The target is a protein of the MarR family from Eubacteriales. Members of this family typically regulate transcription by binding DNA.

Target sequence: MQQDFISILRYITILSDNTELFFSRSFEKQNLSSSRQIALLKIYENPGLTMSQLGQVTHYQKSAISKIVNELIEKSYITMTIDAQDRRVKHLYPTPKTDQPIASILELRNWWLDQLFEGYSAQERETLYQCLIALARRSSIILEGEKKCETKQS

The starting design is a 93-residue minibinder: GFRRGFKDQFNNPEEGEEFEKAFDEFEEKFEKRAKKIKEEDFNLAVALKIHEQVMAEIKKKLKDDPEFKQYVYHPFRPFAVYYAVNYKRLRRR

Predicted starting complex, target first:
């Protein structure tokens, strides 16, 4: 049975876009904008994340990252510490004030996944998880291999 | 599994044998306390209290063993939050 491989990537994009739309709509219930809540979640998932790394994972511009981080600090959601070995590097940590907002986001994520997988058996869900994890890891390995091939040798 | 899902979701800042040992100790102590609480009584506030109790135990142990001091503020609080969110929902399905 022949299937267009490009169509698989299209559906991955649709799923990603609709997931982001769902969370963006749900964030309207809180005092923080969508960008602030996304950044807060990334920091909560990666305690000690640097400002540069936050920019990399969110794809926000450097000026937006600074504004977001300053607001989160002002509202006491996060703290900032100076790196022990490079005083120009600053690490971001969540405070206990983030526990409840993050729990609410995770509950929304669970609800969204429950809707998406309604009617799927436990085996089907595990198979899909394993396939998606494998593809994501494989894509990362391929990109890292391209970097290593660019490294010159005599 | 549950631990695999957490680790896939939350980054481990210093992966390796020592981090895995600290995670194993925290997880074991956390779950042991969590299992003593009735499902109907388990919520985010309870999970955070257990997190604080386990971290206090680990801090006391680290006072006696300098090699473990790097685990004092490793970010296991997200584990407690993740556990509370998923534990209740898993029970309802």
């Amino acid at each position: 049975m022949q299937q267009d491989f490009i169509s698989i990537l299209r559906y991955i994009t649709i799923l990603s876009d609709n997931t982001e739309l769902f969370f963006s709509r749900s964030f309207e219930k809180q005092n923080l904008s969508s960008s602030r809540q996304i950044a807060l979640l990334k920091i909560y998932e990666n305690p000690g994340l640097t400002m540069s790394q936050l920019g990399q994972v969110t794809h926000y511009q450097k000026s937006a990252i600074s504004k977001i981080v300053n607001e989160l600090i002002e509202k006491s959601y996060i703290t900032m510490t100076i790196d022990a070995q490079d005083r120009r590097v600053k690490h971001l940590y969540p405070t206990p004030k983030t526990d409840q907002p993050i729990a609410s986001i995770l509950e929304l994520r669970n609800w969204w996944l429950d809707q998406l997988f309604e009617g799927y058996s436990a085996q089907e869900r595990e198979t899909l998880y394993q396939c998606l994890i494998a593809l994501a890891r494989r894509s990362s390995i391929i990109l890292e291999g391209e970097k290593k091939c660019e490294t010159k040798q005599s | 599994g549950f631990r695999r899902g957490f680790k896939d979701q939350f980054n481990n800042p210093e992966e390796g044998e020592e981090f895995e040992k600290a995670f194993d100790e925290f997880e074991e102590k956390f779950e042991k306390r969590a299992k003593k609480i009735k499902e109907e009584d388990f919520n985010l506030a309870v999970a955070l209290k257990i997190h604080e109790q386990v971290m206090a135990e680990i801090k006391k142990k680290l006072k006696d063993d300098p090699e473990f001091k790097q685990y004092v503020y490793h970010p296991f609080r997200p584990f407690a939050v993740y556990y509370a969110v998923n534990y209740k929902r898993l029970r309802r399905r």

The site on the target is mostly helical, taking in Y44, E45 and a stretch from P96 to D114, with P47 in a loop and Y93 and P94 in a strand. The binder meets it chiefly through helix 3, helped by helix 2 and a loop near the N terminus. All structures and binding outcomes here are computed predictions, with no affinity measurements behind them. Every substitution is made in the binder.

## Trial 1: P75K

P75K is expected to enhance affinity greatly over the starting design. The proline, in helix 3, has no steady contact, whereas the lysine hydrogen-bonds to the backbone of target E45 and lies against P47. The binder also shifts: its Y71 reaches target P47 and its H74 reaches Y93 and P94, while its Q9 and F10 lose their contacts. The gain may come from both the new bond and the new pose, and removing a proline may also ease the helix. This design becomes the running best.

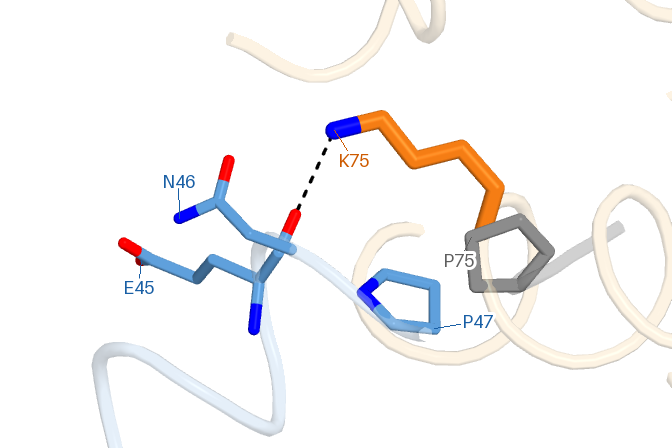
P75K beside target E45, N46 and P47, with the old side chain in gray, the new one in orange and target residues in blue. Throughout, dashed lines are the polar contacts of just the one model drawn; only those that persist from model to model count as bonds in the text.

## Trial 2: P78A

With P78A, the design scores about level with the running best. Although the pose shifts, alanine rests against target Y44 as proline does, which suggests that the proline ring is dispensable at this helix 3 position. The substitution is not kept.

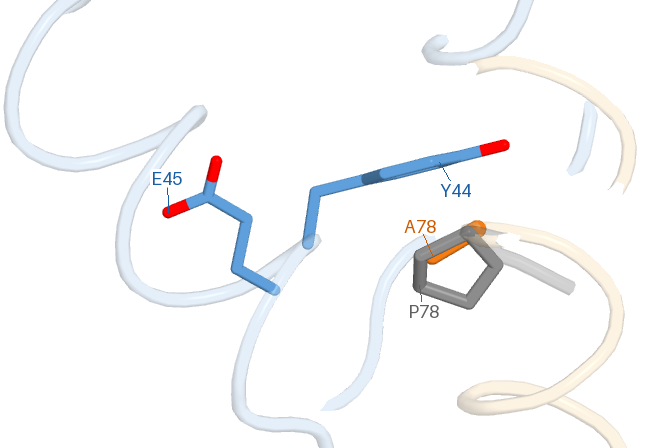
P78A near target Y44 and E45.

## Trial 3: Y71N

Y71N scores far below the running best. The tyrosine, in helix 3, covers target P47, and with asparagine the binder cannot be placed reliably. Aromatic rings pair well with proline, and a small polar amide probably cannot replace that broad surface. Y71 stays.

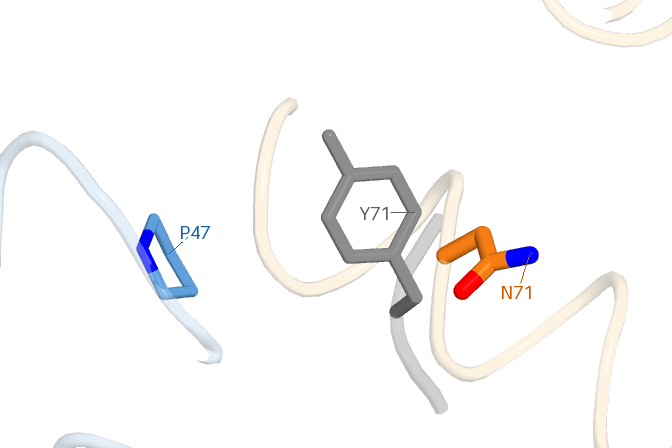
Y71N next to target P47.

## Trial 4: K75H and N86L

Together, K75H and N86L are expected to reduce affinity sharply. Histidine still touches target P47 but lacks the lysine's bond to the E45 backbone. Farther along helix 3, leucine cannot make the asparagine's hydrogen bond to target N110 and finds no steady partner. Binder Y71 also leaves P47, and H74 leaves P94. Either substitution could be responsible, and neither is kept.

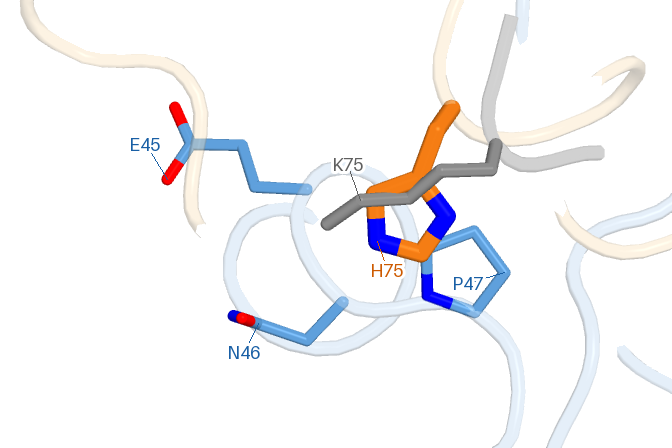
K75H beside target E45, N46 and P47.

## Trial 5: E28K

E28K leaves predicted affinity essentially unchanged. The position lies in helix 1, where neither side chain has a lasting contact with the target, which probably explains why a charge reversal matters so little. The running best stands.

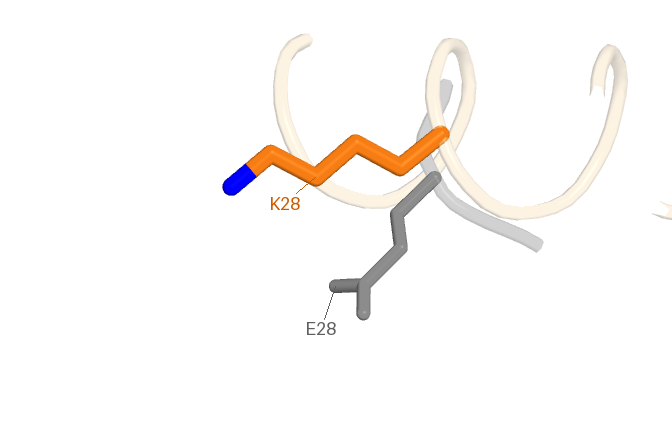
E28K, with no target residue close enough to be drawn.

## Trial 6: Q70E and K75H

The pair Q70E and K75H scores far below the running best and is set aside. Glutamine 70, in helix 3, leans on target Y93, a contact that glutamate does not hold. Histidine again lacks the bond to the E45 backbone, and the same contacts of binder Y71 and H74 vanish as in trial 4. The repetition suggests that K75 helps seat this part of the helix, although K75H is not tested alone.

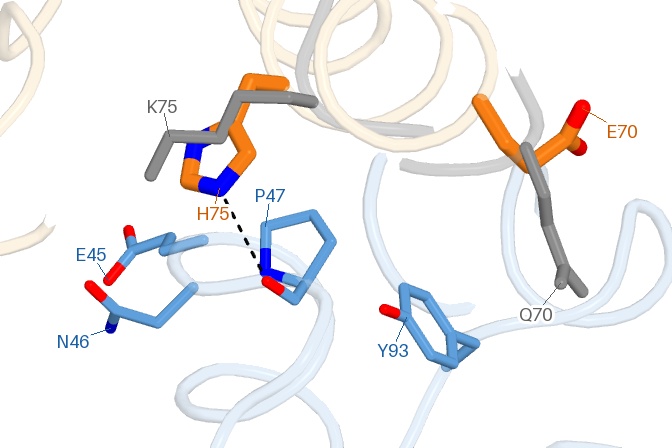
Q70E and K75H with target E45, N46, P47 and Y93.

## Trial 7: H74I and V85M

A large reduction in affinity is expected from H74I with V85M, both in helix 3. Isoleucine retains the histidine's contacts with target P47, Y93 and P94. Methionine keeps the valine's contacts with A103 and L106 but loses E107. The pose shifts, and binder Q70 parts from Y93. The longer methionine may fit poorly against the target helix, but the contacts do not settle which substitution does the harm. Both are dropped.

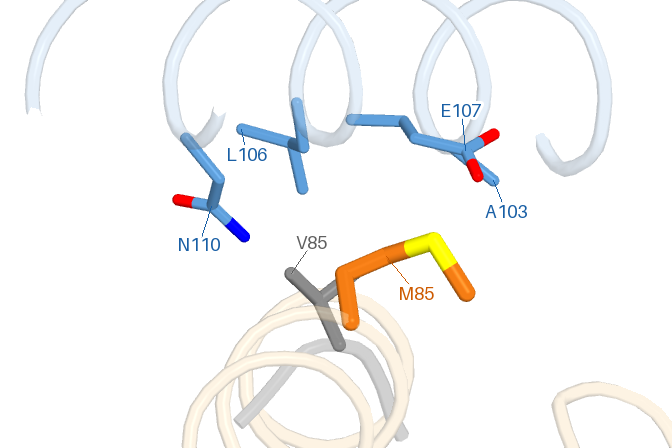
V85M among target A103, L106, E107 and N110.

## Trial 8: Q70E and Y82F

Combining Q70E with Y82F is expected to reduce affinity. Position 70 again loses target Y93. Tyrosine 82, in helix 3, hydrogen-bonds to target E45 and packs against L106; phenylalanine lacks the hydroxyl for that bond and only grazes L106. The two effects cannot be separated, and the running best is retained.

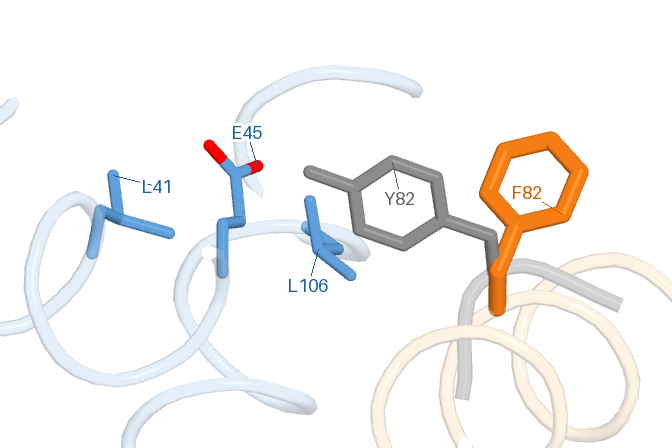
Y82F near target L41, E45 and L106.

## Trial 9: K75F and Y82W

The design carrying K75F and Y82W scores below the running best. Phenylalanine lies against target P47, but its side chain cannot donate a hydrogen bond to the E45 backbone. Tryptophan loses the tyrosine's bond to E45 and, despite its size, scarcely reaches L106. Aromatic bulk does not appear to make up for these losses, and neither substitution is carried forward.

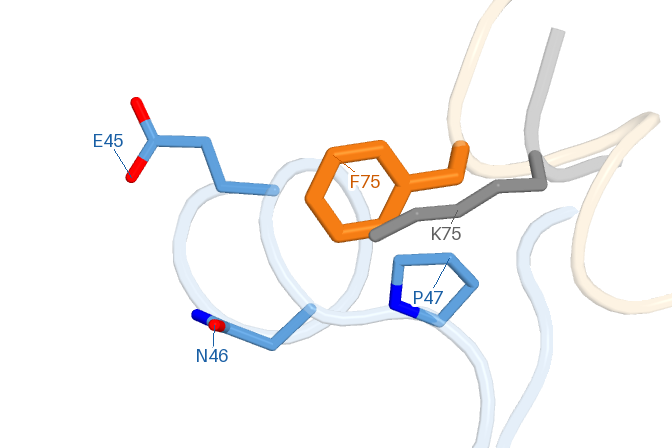
K75F beside target E45, N46 and P47.

## Trial 10: Q70L and V81F

Q70L with V81F is expected to reduce affinity greatly and is rejected. In the running best, Q70 touches target Y93, and V81 of helix 3 sits against Y44 and A103. The variant has no dependable pose. Phenylalanine may be too large for the space that valine fills, though the leucine could also contribute.

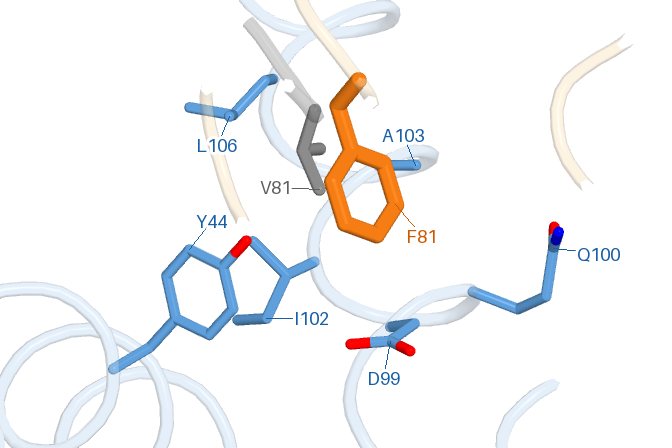
V81F among target Y44, D99, Q100, I102, A103 and L106.

## Trial 11: P78A and Y82E

P78A and Y82E together score much the same as the running best, which stays in place. Alanine maintains the contact with target Y44, while glutamate gives up the bond to E45 and makes only slight contact with L106. Since P78A alone is neutral, the tyrosine's contacts seem expendable. The declines in trials 8 and 9 may therefore owe more to Q70E and K75F.

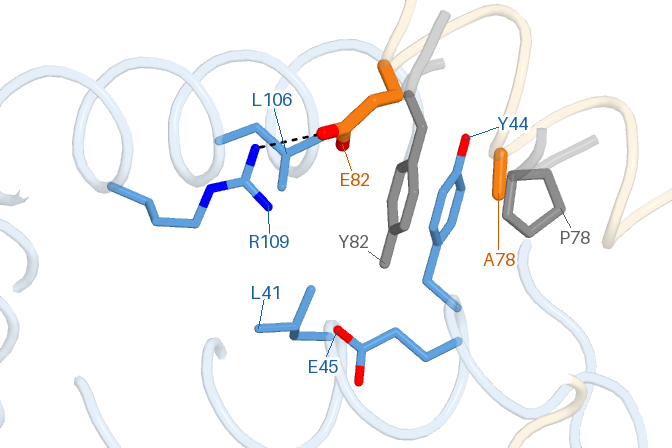
P78A and Y82E with target L41, Y44, E45, L106 and R109.

## Trial 12: R77I and Y82M

With R77I and Y82M, the design scores far below the running best, and no reliable complex emerges. Arginine 77, in helix 3, packs against target D99 and forms a salt bridge with it, a charge pairing that isoleucine cannot supply. Methionine removes the hydroxyl that bonds to target E45, but trial 11 tolerates losing that bond, making R77I the likelier cause. Neither is kept.

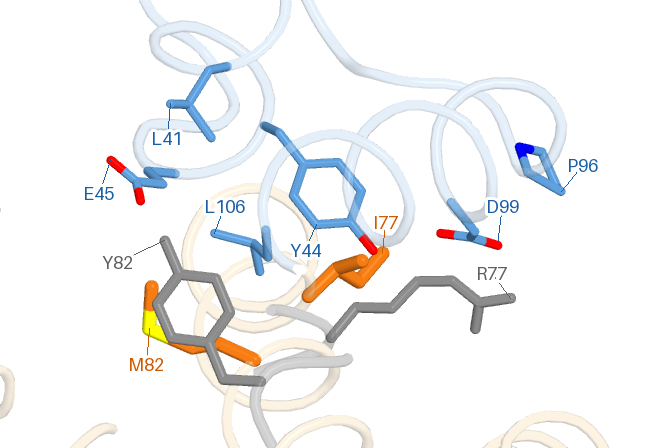
R77I and Y82M laid onto the earlier design's pose, with target L41, Y44, E45, P96, D99 and L106.

## Trial 13: Q70E and R77T

Affinity is expected to fall steeply with Q70E and R77T, and the pair is discarded. Again the binder's placement is uncertain. Threonine is polar but short and uncharged, so it cannot reproduce the salt bridge to target D99. This supports a role for R77, although Q70E also alters the residue that touches target Y93.

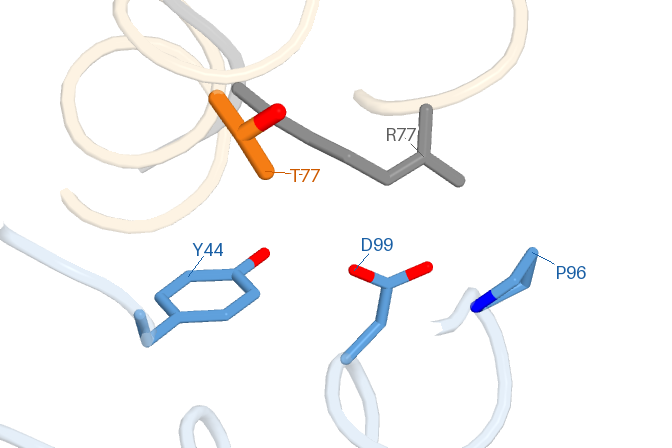
R77T laid onto the earlier design's pose, near target Y44, P96 and D99.

## Trial 14: Q70E and N86Y

Q70E paired with N86Y scores below the running best. Glutamate fails to hold target Y93, and tyrosine packs against target N110 in place of the asparagine's hydrogen bond. An amide partner may suit N110 better than a ring, but Q70E accompanies a decline wherever it appears and could account for this one. The running best is unchanged.

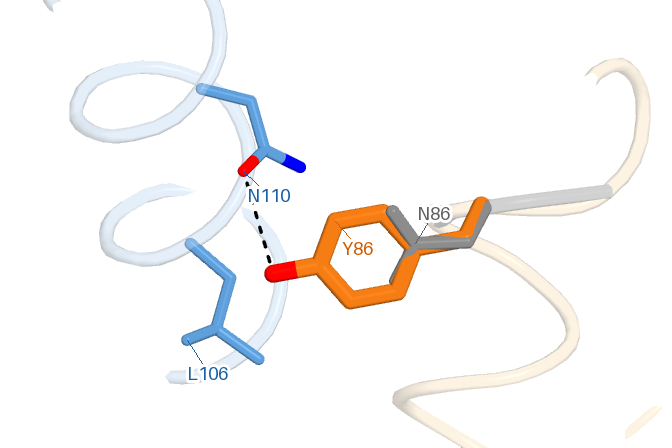
N86Y near target L106 and N110.

## Trial 15: V85E

On its own, V85E is expected to reduce affinity severely. Valine nestles against target A103, L106 and E107, whereas the glutamate variant yields no trustworthy pose. A carboxylate here would probably be partly buried against nonpolar side chains and repelled by E107. V85 stays.

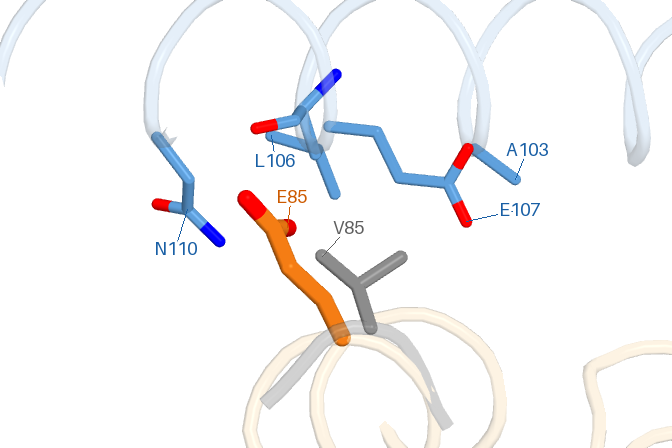
V85E laid onto the earlier design's pose, among target A103, L106, E107 and N110.

## Trial 16: N11K and P78L

N11K with P78L is expected to enhance affinity. Loop position 11 has no steady target contact either before or after. Leucine 78 keeps the proline's contact with target Y44 and extends to E45. Because alanine here is neutral, the added reach is a more plausible explanation than the removal of proline, though a contribution from N11K cannot be excluded. Both substitutions are carried forward.

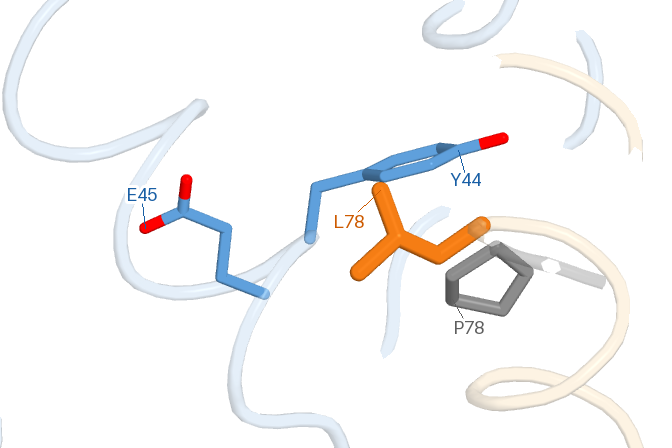
P78L against target Y44 and E45.

## What the target favors

The best design overall carries N11K, P75K and P78L. It scores far above the starting design, and its interface is predicted with confidence.

Final sequence: GFRRGFKDQFKNPEEGEEFEKAFDEFEEKFEKRAKKIKEEDFNLAVALKIHEQVMAEIKKKLKDDPEFKQYVYHKFRLFAVYYAVNYKRLRRR

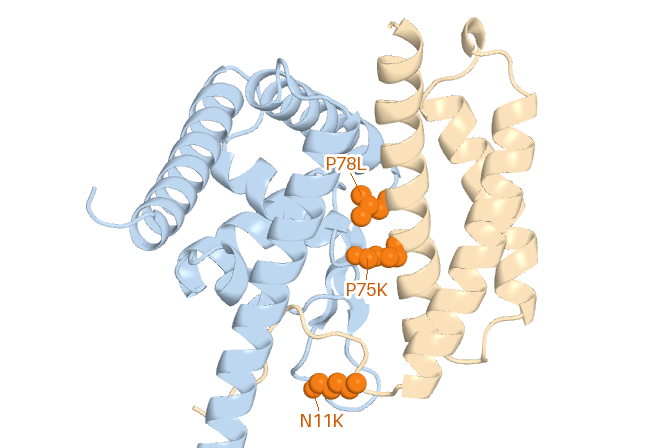
The final complex, with the target in pale blue, the binder in pale orange and the side chains that differ from the start as orange spheres.

The predictions favor an interface carried by binder helix 3. The clearest evidence, from single substitutions, supports lysine at 75 to reach the target's E45 backbone, an aromatic ring at 71 over P47, and a compact nonpolar residue at 85 against A103 and L106. Paired substitutions suggest arginine at 77 for target D99, leucine at 78 for Y44 and E45, and a small hydrophobic residue at 81. More tentatively, they favor keeping Q70 and H74 by the target's strand and N86 bonded to N110. Binder position 82 appears more permissive.

In the final model, binder L44 packs against target Q100 and A103, L48 touches D99, and R89 forms a salt bridge with D114, while binder E67 lies near the like-charged target D83. None of these binder positions is tested.

The predictions argue against proline at 75, a small polar residue at 71 and negative charge at 85. With less certainty, they also disfavor rings at 75, glutamate at 70, bulk at 81 and loss of the positive charge at 77.